The target is a nucleic-acid-binding protein containing a Zn-ribbon, from Actinomycetes.

Target sequence: MTYQGLLPDTHNVLTAPFWAATHERRLTAQRCSSCSVFRWPPSELCPECVSTAATWTQLAGTAEVWSYAVYHRSMHPAFTAVPYTVALLELPEGIRMYGAVVTSTGDADADGEVKIGDQVRAAFERTEDDVVLVRWIPSEEESALAAVQLEEQP

Starting minibinder: DDLDDLRVEAEKKENYSKRIYFGDKDYPYISLYMREGDKAELLNPEDFYYFLRGAFTDKQVKKIYKLMLKEIKKLEEEENN

This is the structural model for those sequences.
Amino acid sequence: MTYQGLLPDTHNVLTAPFWAATHERRLTAQRCSSCSVFRWPPSELCPECVSTAATWTQLAGTAEVWSYAVYHRSMHPAFTAVPYTVALLELPEGIRMYGAVVTSTGDADADGEVKIGDQVRAAFERTEDDVVLVRWIPSEEESALAAVQLEEQP
Amino acid sequence: DDLDDLRVEAEKKENYSKRIYFGDKDYPYISLYMREGDKAELLNPEDFYYFLRGAFTDKQVKKIYKLMLKEIKKLEEEENN
């Protein structure tokens, strides 16, 4: 299966380290070198203590679905197939991020595949344009990997 | 005015607070699933706007938000009876 959607700008100076890490199947976020707080999205200054020093640090790669939407028509050029699910995810590191959730059936009614409070884990989809995208899959499911070639965080 | 054909419907699902339908009766566009907490009766407006951006104008999103709140309140009153 070949990803056909819009690709992120992987050369933006603030996000390039994130995309470099996905090539190694690592989900990362900035961690302030002064106060140890994780942040997302990346920023020049720590929102907690205004330090400019941060290190891109590997995350556990797990999250809880806080809220989500199922789109029955494409509302963003990054998504060319419908339906698709975008969730607001709560990570144990104290950050939130939005992410695409891939379910096991491929043709599933997304109402039955994802629910608030579900545990998901990050997986990685390599594209033909040398970009590695992050996808979230239910923590107890492996069959979604058969429809899309996904790799796990080591 | 461009929303004359848009339907906004709310329903309770067994594992979350609310499901909000946007679209016509026979062809849904977006289904939102929002967490209800003891201290937060409604989805954070920023998350609501995030999920609808790109599909609707800012004016349309504000109108949809008001319709959603109205539908949620009706659903909550029916459940408390």
């Amino acid at each position: 299966m070949t990803y056909q959607g819009l690709l992120p700008d992987t050369h933006n100076v603030l996000t390039a380290p994130f995309w470099a890490a996905t090539h190694e199947r690592r989900l990362t976020a900035q961690r302030c070198s002064s106060c140890s707080v994780f942040r997302w999205p990346p920023s020049e200054l720590c929102p907690e203590c205004v330090s400019t020093a941060a290190t891109w640090t590997q995350l556990a790669g797990t999250a809880e679905v806080w809220s989500y939407a199922v789109y029955h028509r494409s509302m963003h050029p990054a998504f060319t197939a419908v339906p698709y699910t975008v969730a607001l995810l709560e990570l144990p590191e104290g950050i939130r991020m939005y992410g695409a959730v891939v379910t096991s059936t491929g043709d599933a009614d997304a109402d039955g595949e994802v629910k608030i409070g579900d545990q998901v884990r990050a997986a990685f989809e390599r594209t033909e344009d040398d970009v590695v995208l992050v996808r979230w899959i239910p923590s107890e499911e492996e069959s979604a990997l058969a429809a899309v070639q996904l790799e796990e965080q080591p | 005015d461009d929303l004359d054909d848009l339907r906004v419907e709310a329903e309770k699902k067994e594992n979350y607070s609310k499901r909000i339908y946007f679209g016509d009766k026979d062809y849904p566009y977006i289904s939102l699933y929002m967490r209800e907490g003891d201290k937060a009766e409604l989805l954070n407006p920023e998350d609501f706007y995030y999920f609808l951006r790109g599909a609707f104008t800012d004016k349309q999103v504000k109108k949809i938000y008001k319709l959603m709140l109205k539908e949620i309140k009706k659903l909550e009153e029916e459940e408390n009876n």

Every structure and binding outcome described here was predicted by computation, and none was measured.

Y29T+R35F+Y50D+A55Y gave a far poorer predicted binder than the starting design. In the parent, binder R35 formed a salt bridge with target E64 and hydrogen bonds to the backbone of V65 and W66, which a phenylalanine side chain cannot do. Binder Y29 and A55 had rested against target M75, and Y50 against target Y98. The candidate had no reliable pose, so the damage could not be traced to one substitution.

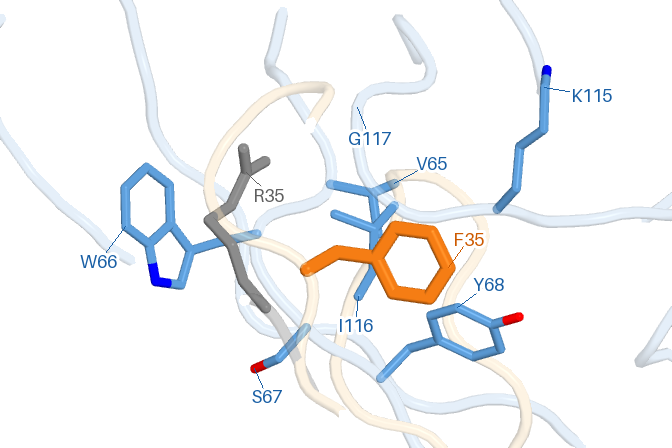
R35F overlaid on the parent's pose near target V65, W66 and I116, with the old side chain gray, the new one orange and target residues blue. Here and below, any dashes link polar atoms that lie close in one sampled model; the discussion ignores those that don't recur across predictions.

With R19Q+S31E, predicted affinity was essentially unchanged. Binder position 19 gave up its salt bridge to target D111. E31 kept the backbone hydrogen bond to target V70, while also touching and hydrogen-bonding to H72. The gain may have offset the loss, or neither mattered much. The starting design remained the parent.

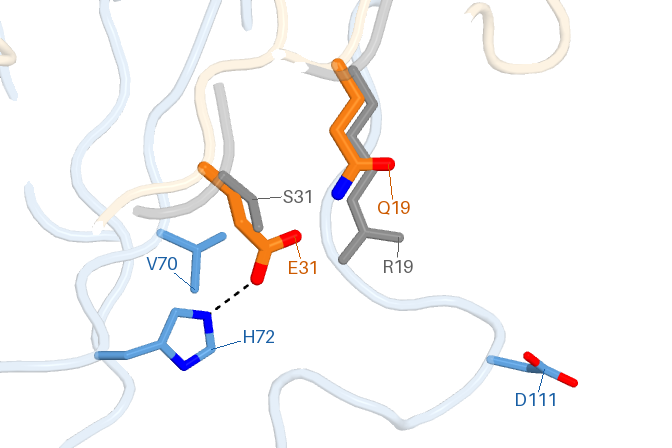
S31E and R19Q with target V70, H72 and D111.

Predicted affinity was much lower for I30Y+S31L+Y50T+F51L, and no dependable pose emerged. F51, on the binder's first helix, had packed against target Y68, A69, V86 and Y98, and leucine may have filled that largely hydrophobic site less well. However, the candidate also put a bulky ring at binder position 30, where isoleucine had fitted against target Y71 and M75.

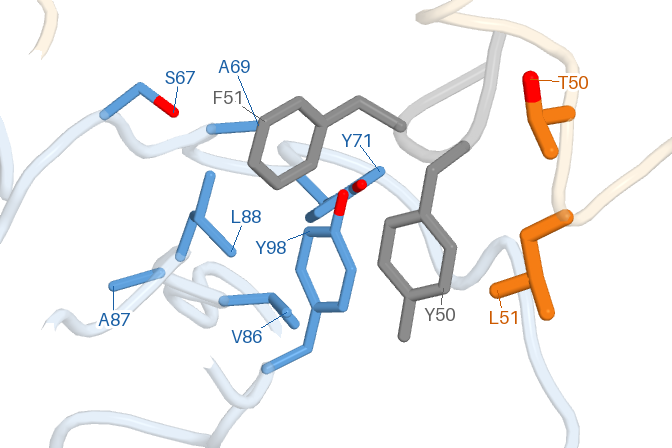
F51L and Y50T overlaid on the parent's pose near target A69, V86 and Y98.

M34I+R35Q left predicted affinity about where it was. Binder position 34 only grazed the target before and after. Q35 lost the salt bridge to target E64 and the hydrogen bond to V65, but still bonded to the W66 backbone and lay against W66 and I116. Binder D47 also gained contact with target L88. A long, polar side chain apparently sufficed at 35, even without a charge.

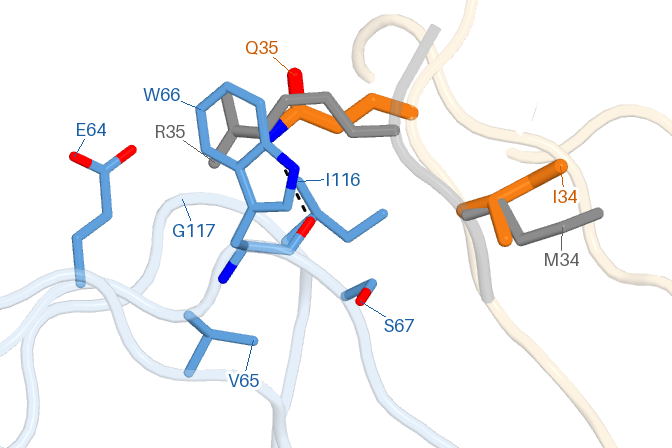
R35Q and M34I with target E64, V65, W66 and I116.

I30V+S31G+R35F+F51Y was a poorer predicted binder, with no trustworthy pose. I30 and S31 belonged to the binder's third strand, which paired through its backbone with target Y68, V70 and H72. Flexible glycine could have loosened that strand, and F35 again removed side-chain hydrogen bonding, but neither explanation was tested alone.

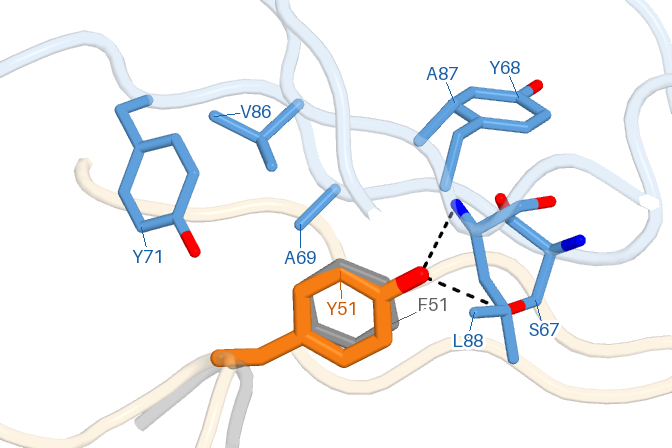
F51Y with target S67, Y68, A69 and V86.

K12L+K18Y produced a far better predicted binder and became the parent. Neither position, in the binder's first and second strands, held a steady target contact before or after. Elsewhere, binder N15 gained packing on target I116, S31 a hydrogen bond to target H72, and F51 contact with target A87, while P28 drew away from target H72. Leucine and tyrosine may have steadied the binder's own sheet, though the contacts alone did not explain so large a gain.

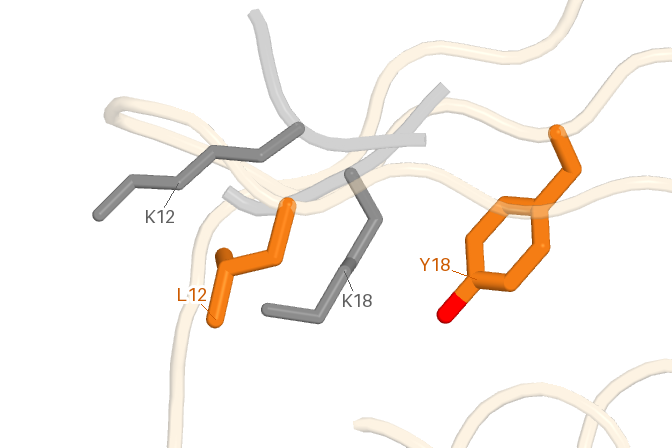
K12L and K18Y, with no target residue close enough to be drawn.

Adding G54K+T57S made no appreciable difference to predicted affinity, and the pair was not kept. Binder G54 had only brushed target M75, whereas the longer lysine reached H76. Binder P28 regained target H72, and loop position 57 still had no steady contact. These peripheral gains seemed to be worth little.

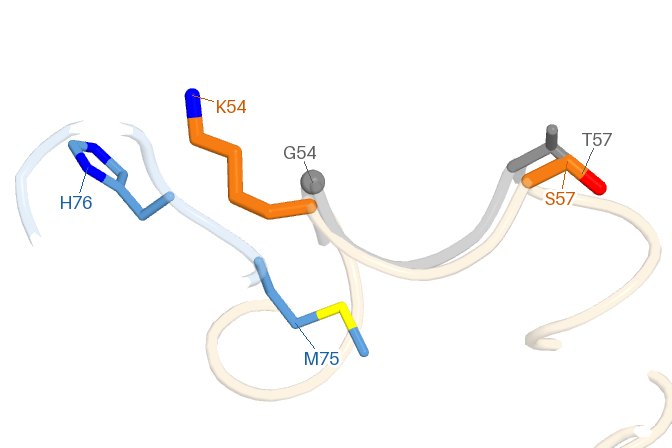
G54K and T57S with target M75 and H76.

For R19D+Y29F+R35Q+A55V, predicted affinity was lower. Binder F29 kept the backbone pairing with target H72 and the packing on R73 and M75, but lost tyrosine's hydrogen bond to R73. Q35 again gave up the bonds to target E64 and V65. Position 19 had no steady contact either way, and V55 still met target M75. The recently gained contacts of binder N15 and S31 also vanished, so several small losses may have added up.

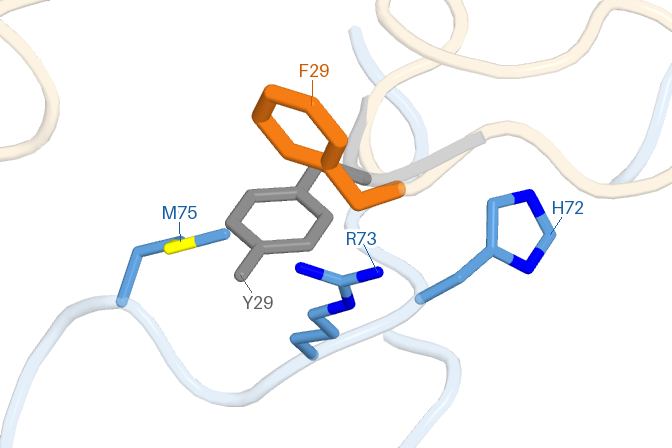
Y29F with target H72, R73 and M75.

Y50F+A55F was neither a better nor a poorer predicted binder. Binder F50 lay against target Y98 as tyrosine had, suggesting that the hydroxyl was dispensable. F55 touched target Y71 as well as M75, while binder F51 lost contact with target A87. There was room for a ring at 55, but no evident reward.

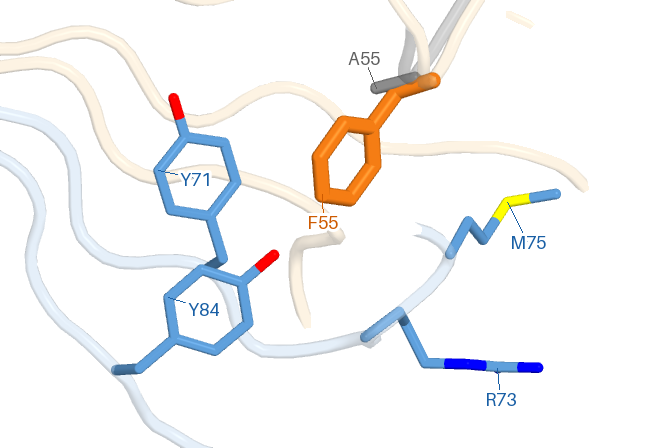
A55F with target Y71, R73, M75 and Y84.

Predicted affinity also held level with D47F+F51Y. Binder F47 packed on target L88 and hydrogen-bonded to Y98 through its backbone. Y51 stayed in the phenylalanine's site, adding hydrogen bonds to target S67 and the backbone of S67, Y68 and L88, but losing packing on V86 and A87. Burying a hydroxyl costs it its bonds to water, so the new bonds may only have repaid that cost.

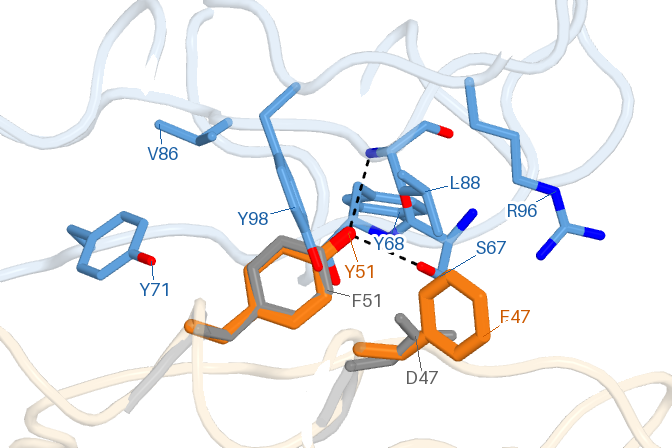
F51Y and D47F with target S67, Y68, L88 and Y98.

R19E+I30F+S31G+F51Q lowered predicted affinity sharply and left the binding pose uncertain. Glutamine replaced the binder ring that had packed across target residues from S67 to Y98, while glycine removed the side chain that bonded to target H72. Either could have hurt, as could a ring at binder position 30 beside target Y71.

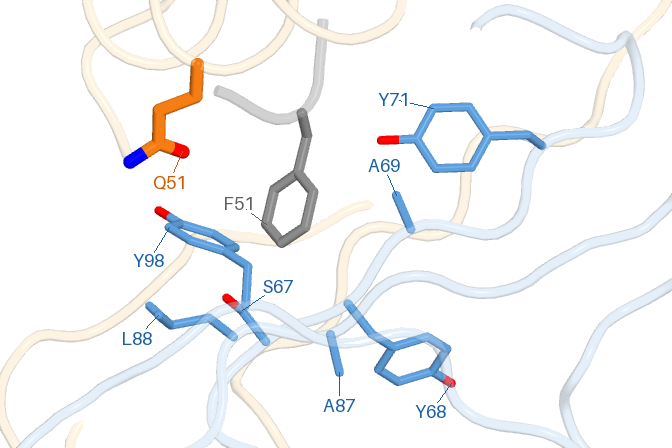
F51Q overlaid on the parent's pose near target Y68, A69, A87 and Y98.

P28E+D47N+Y50G+F51Y roughly matched the parent in predicted affinity. Binder E28 formed a salt bridge with target R73, as did D2, and binder F22 took over from Y29 in packing on target R73 and M75. Y51 repeated its hydrogen bonds, and N47 bonded to target Y98 through its backbone. G50 hardly reached Y98, so a ring at 50 appeared unnecessary in this combination.

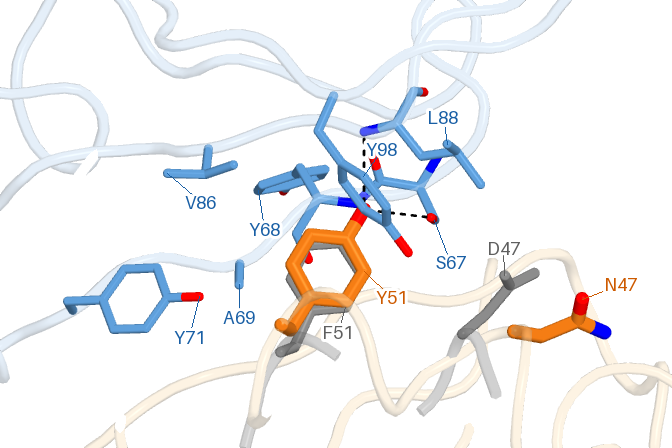
F51Y and D47N with target S67, Y68, L88 and Y98.

P28E+N44F+Y50D+F51Y likewise brought no real change in predicted affinity, although the pose shifted. Binder Y51 left its usual site for target L6, L7, P8 and A78, and D50 moved from target Y98 to the fringe of H76. F44 gained packing on target Y71, and E28 lay against R73. A similar outcome thus concealed a different interface, and the parent was retained.

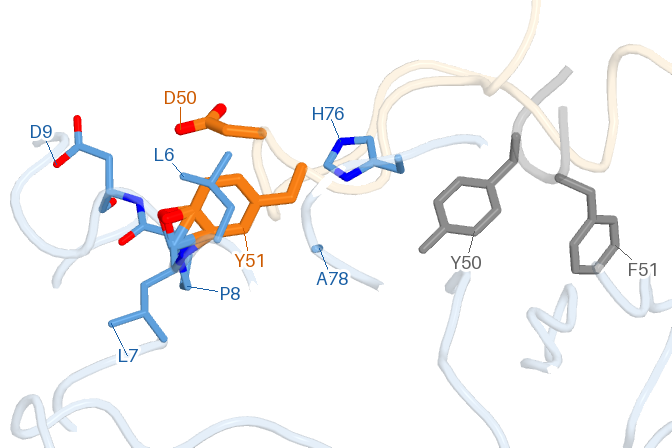
F51Y and Y50D, with the old binder overlaid on the new pose, near target L6, L7, P8, H76 and A78.

A much poorer predicted binder came from R19F+M34Q+R35F+D47E, which could not be placed reliably on the target. Binder R19 and M34 had contributed little contact, while D47 had hydrogen-bonded to target Y98. Every candidate carrying F35 had now lacked a reliable pose, which cast suspicion on losing the polar contacts around target W66, although other substitutions always accompanied it.

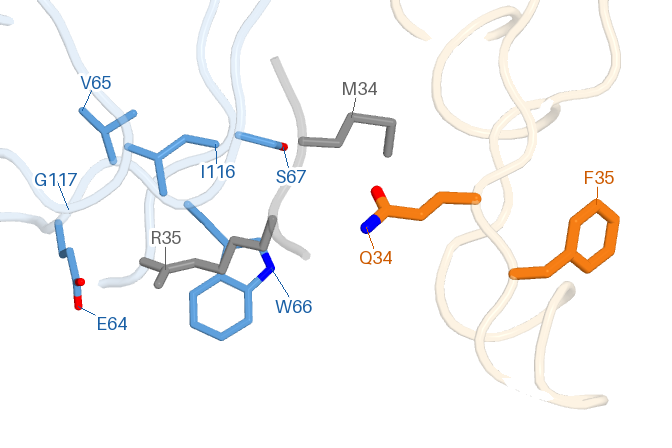
R35F and M34Q overlaid on the parent's pose near target E64, V65, W66 and I116.

With K25P+A40P+G54K+Y65L, predicted affinity was higher, and this candidate became the parent. Of the substituted residues, only K54 made a steady contact, packing on target Y71. Binder Y27 gained target H72 and R73, and P28 gained H72, while Y29 lost its hydrogen bond to R73. The prolines may have stiffened their loops, and L65 lay in the binder's second helix. G54K had brought no gain alongside T57S, so it could not be credited alone.

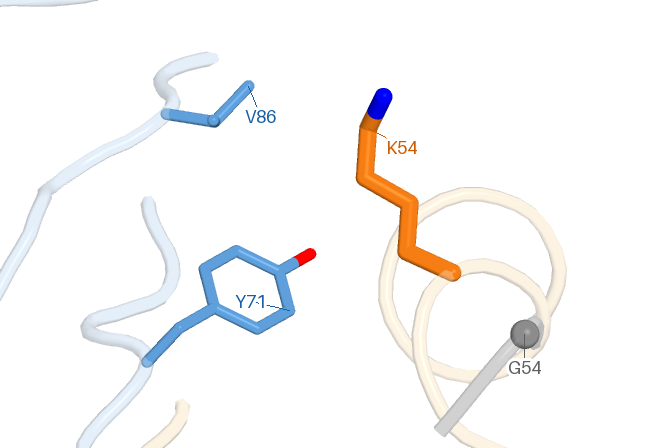
G54K with target Y71 and V86.

Y50R+F51N left predicted affinity far lower and shifted the pose. Neither new residue kept a steady target contact, and binder K54 also left target Y71. Because position 50 had accepted even glycine, the likelier cause was replacing the large ring at 51 with a small polar amide, though arginine may have contributed.

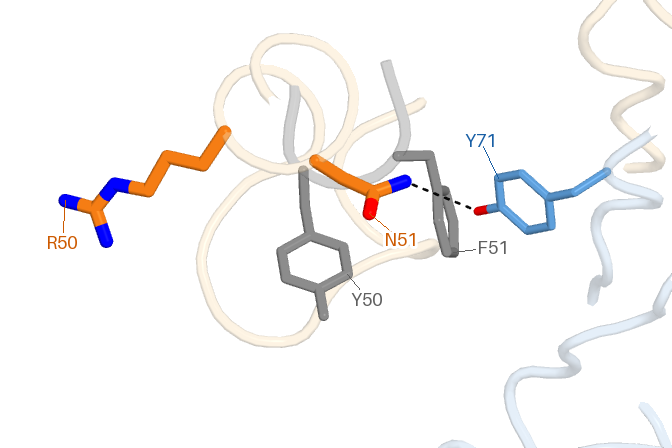
F51N and Y50R, with the old binder overlaid on the new pose, near target Y71.

The Y29L+K54Y candidate was a poorer predicted binder. Binder L29 preserved the backbone pairing with target H72 and the packing on R73 and M75, but neighboring Y27 lost its contacts with H72 and R73. Y54 met target H76 instead of Y71. Either substitution might have unsettled this end of the interface.

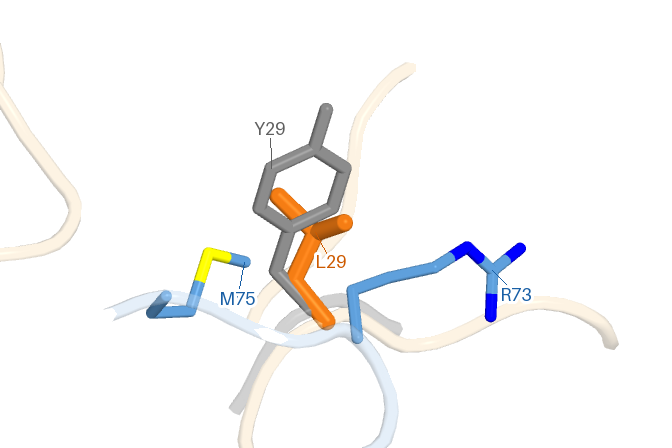
Y29L with target R73 and M75.

Predicted affinity was much lower with I30V+L32A+Y33M+D38L, even though most contacts survived. Binder V30 still touched target Y71, A32 touched A69, and M33 paired with Y68 while also reaching I116. L38 lost aspartate's hydrogen bond to target W66. That loss and the smaller side chains along the pairing strand may have loosened the fit, but the contacts did not fully account for the size of the drop.

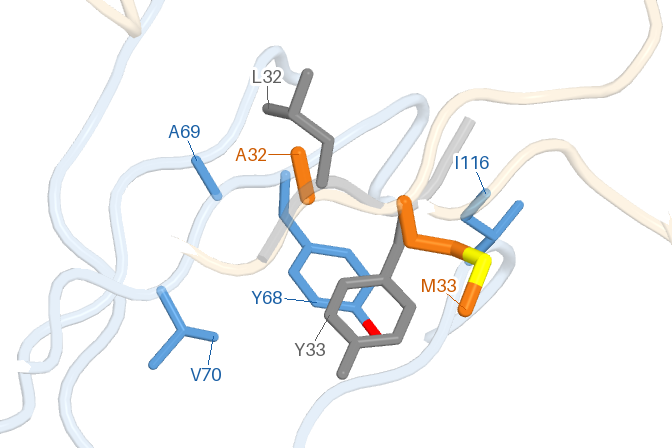
Y33M and L32A with target Y68, A69, V70 and I116.

The best design overall carried K12L+K18Y+K25P+A40P+G54K+Y65L. It was a far better predicted binder than the starting design, with a confidently modelled interface.

Final sequence: DDLDDLRVEAELKENYSYRIYFGDPDYPYISLYMREGDKPELLNPEDFYYFLRKAFTDKQVKKILKLMLKEIKKLEEEENN

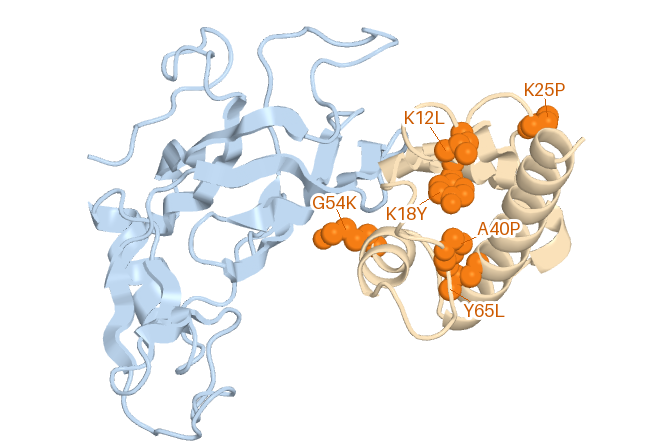
The final complex, with the target pale blue, the binder pale orange and side chains that differ from the start as orange spheres.

The predictions favored a binder whose strand paired with the target's, joining the backbones of binder Y29, S31 and Y33 to target H72, V70 and Y68. They favored keeping tyrosine at binder positions 29 and 33, isoleucine at 30 and leucine at 32, with serine or glutamate at 31 to hydrogen-bond to target H72. Binder position 51 called for an aromatic ring against target Y68, A69, V86 and Y98. Position 35 suited a long hydrogen-bond donor beside target W66, with arginine also reaching E64 and binder D38 bonding to W66. Binder positions 47, 50 and 55 were more permissive.

The changes to avoid, all seen only in combinations, were non-aromatic residues at 51, phenylalanine at 35, rings at 30, glycine at 31 and smaller side chains along the pairing strand. The predicted gains came from sets of substitutions lying mostly outside the interface, which favored preserving these contacts while refining the fold that presented them.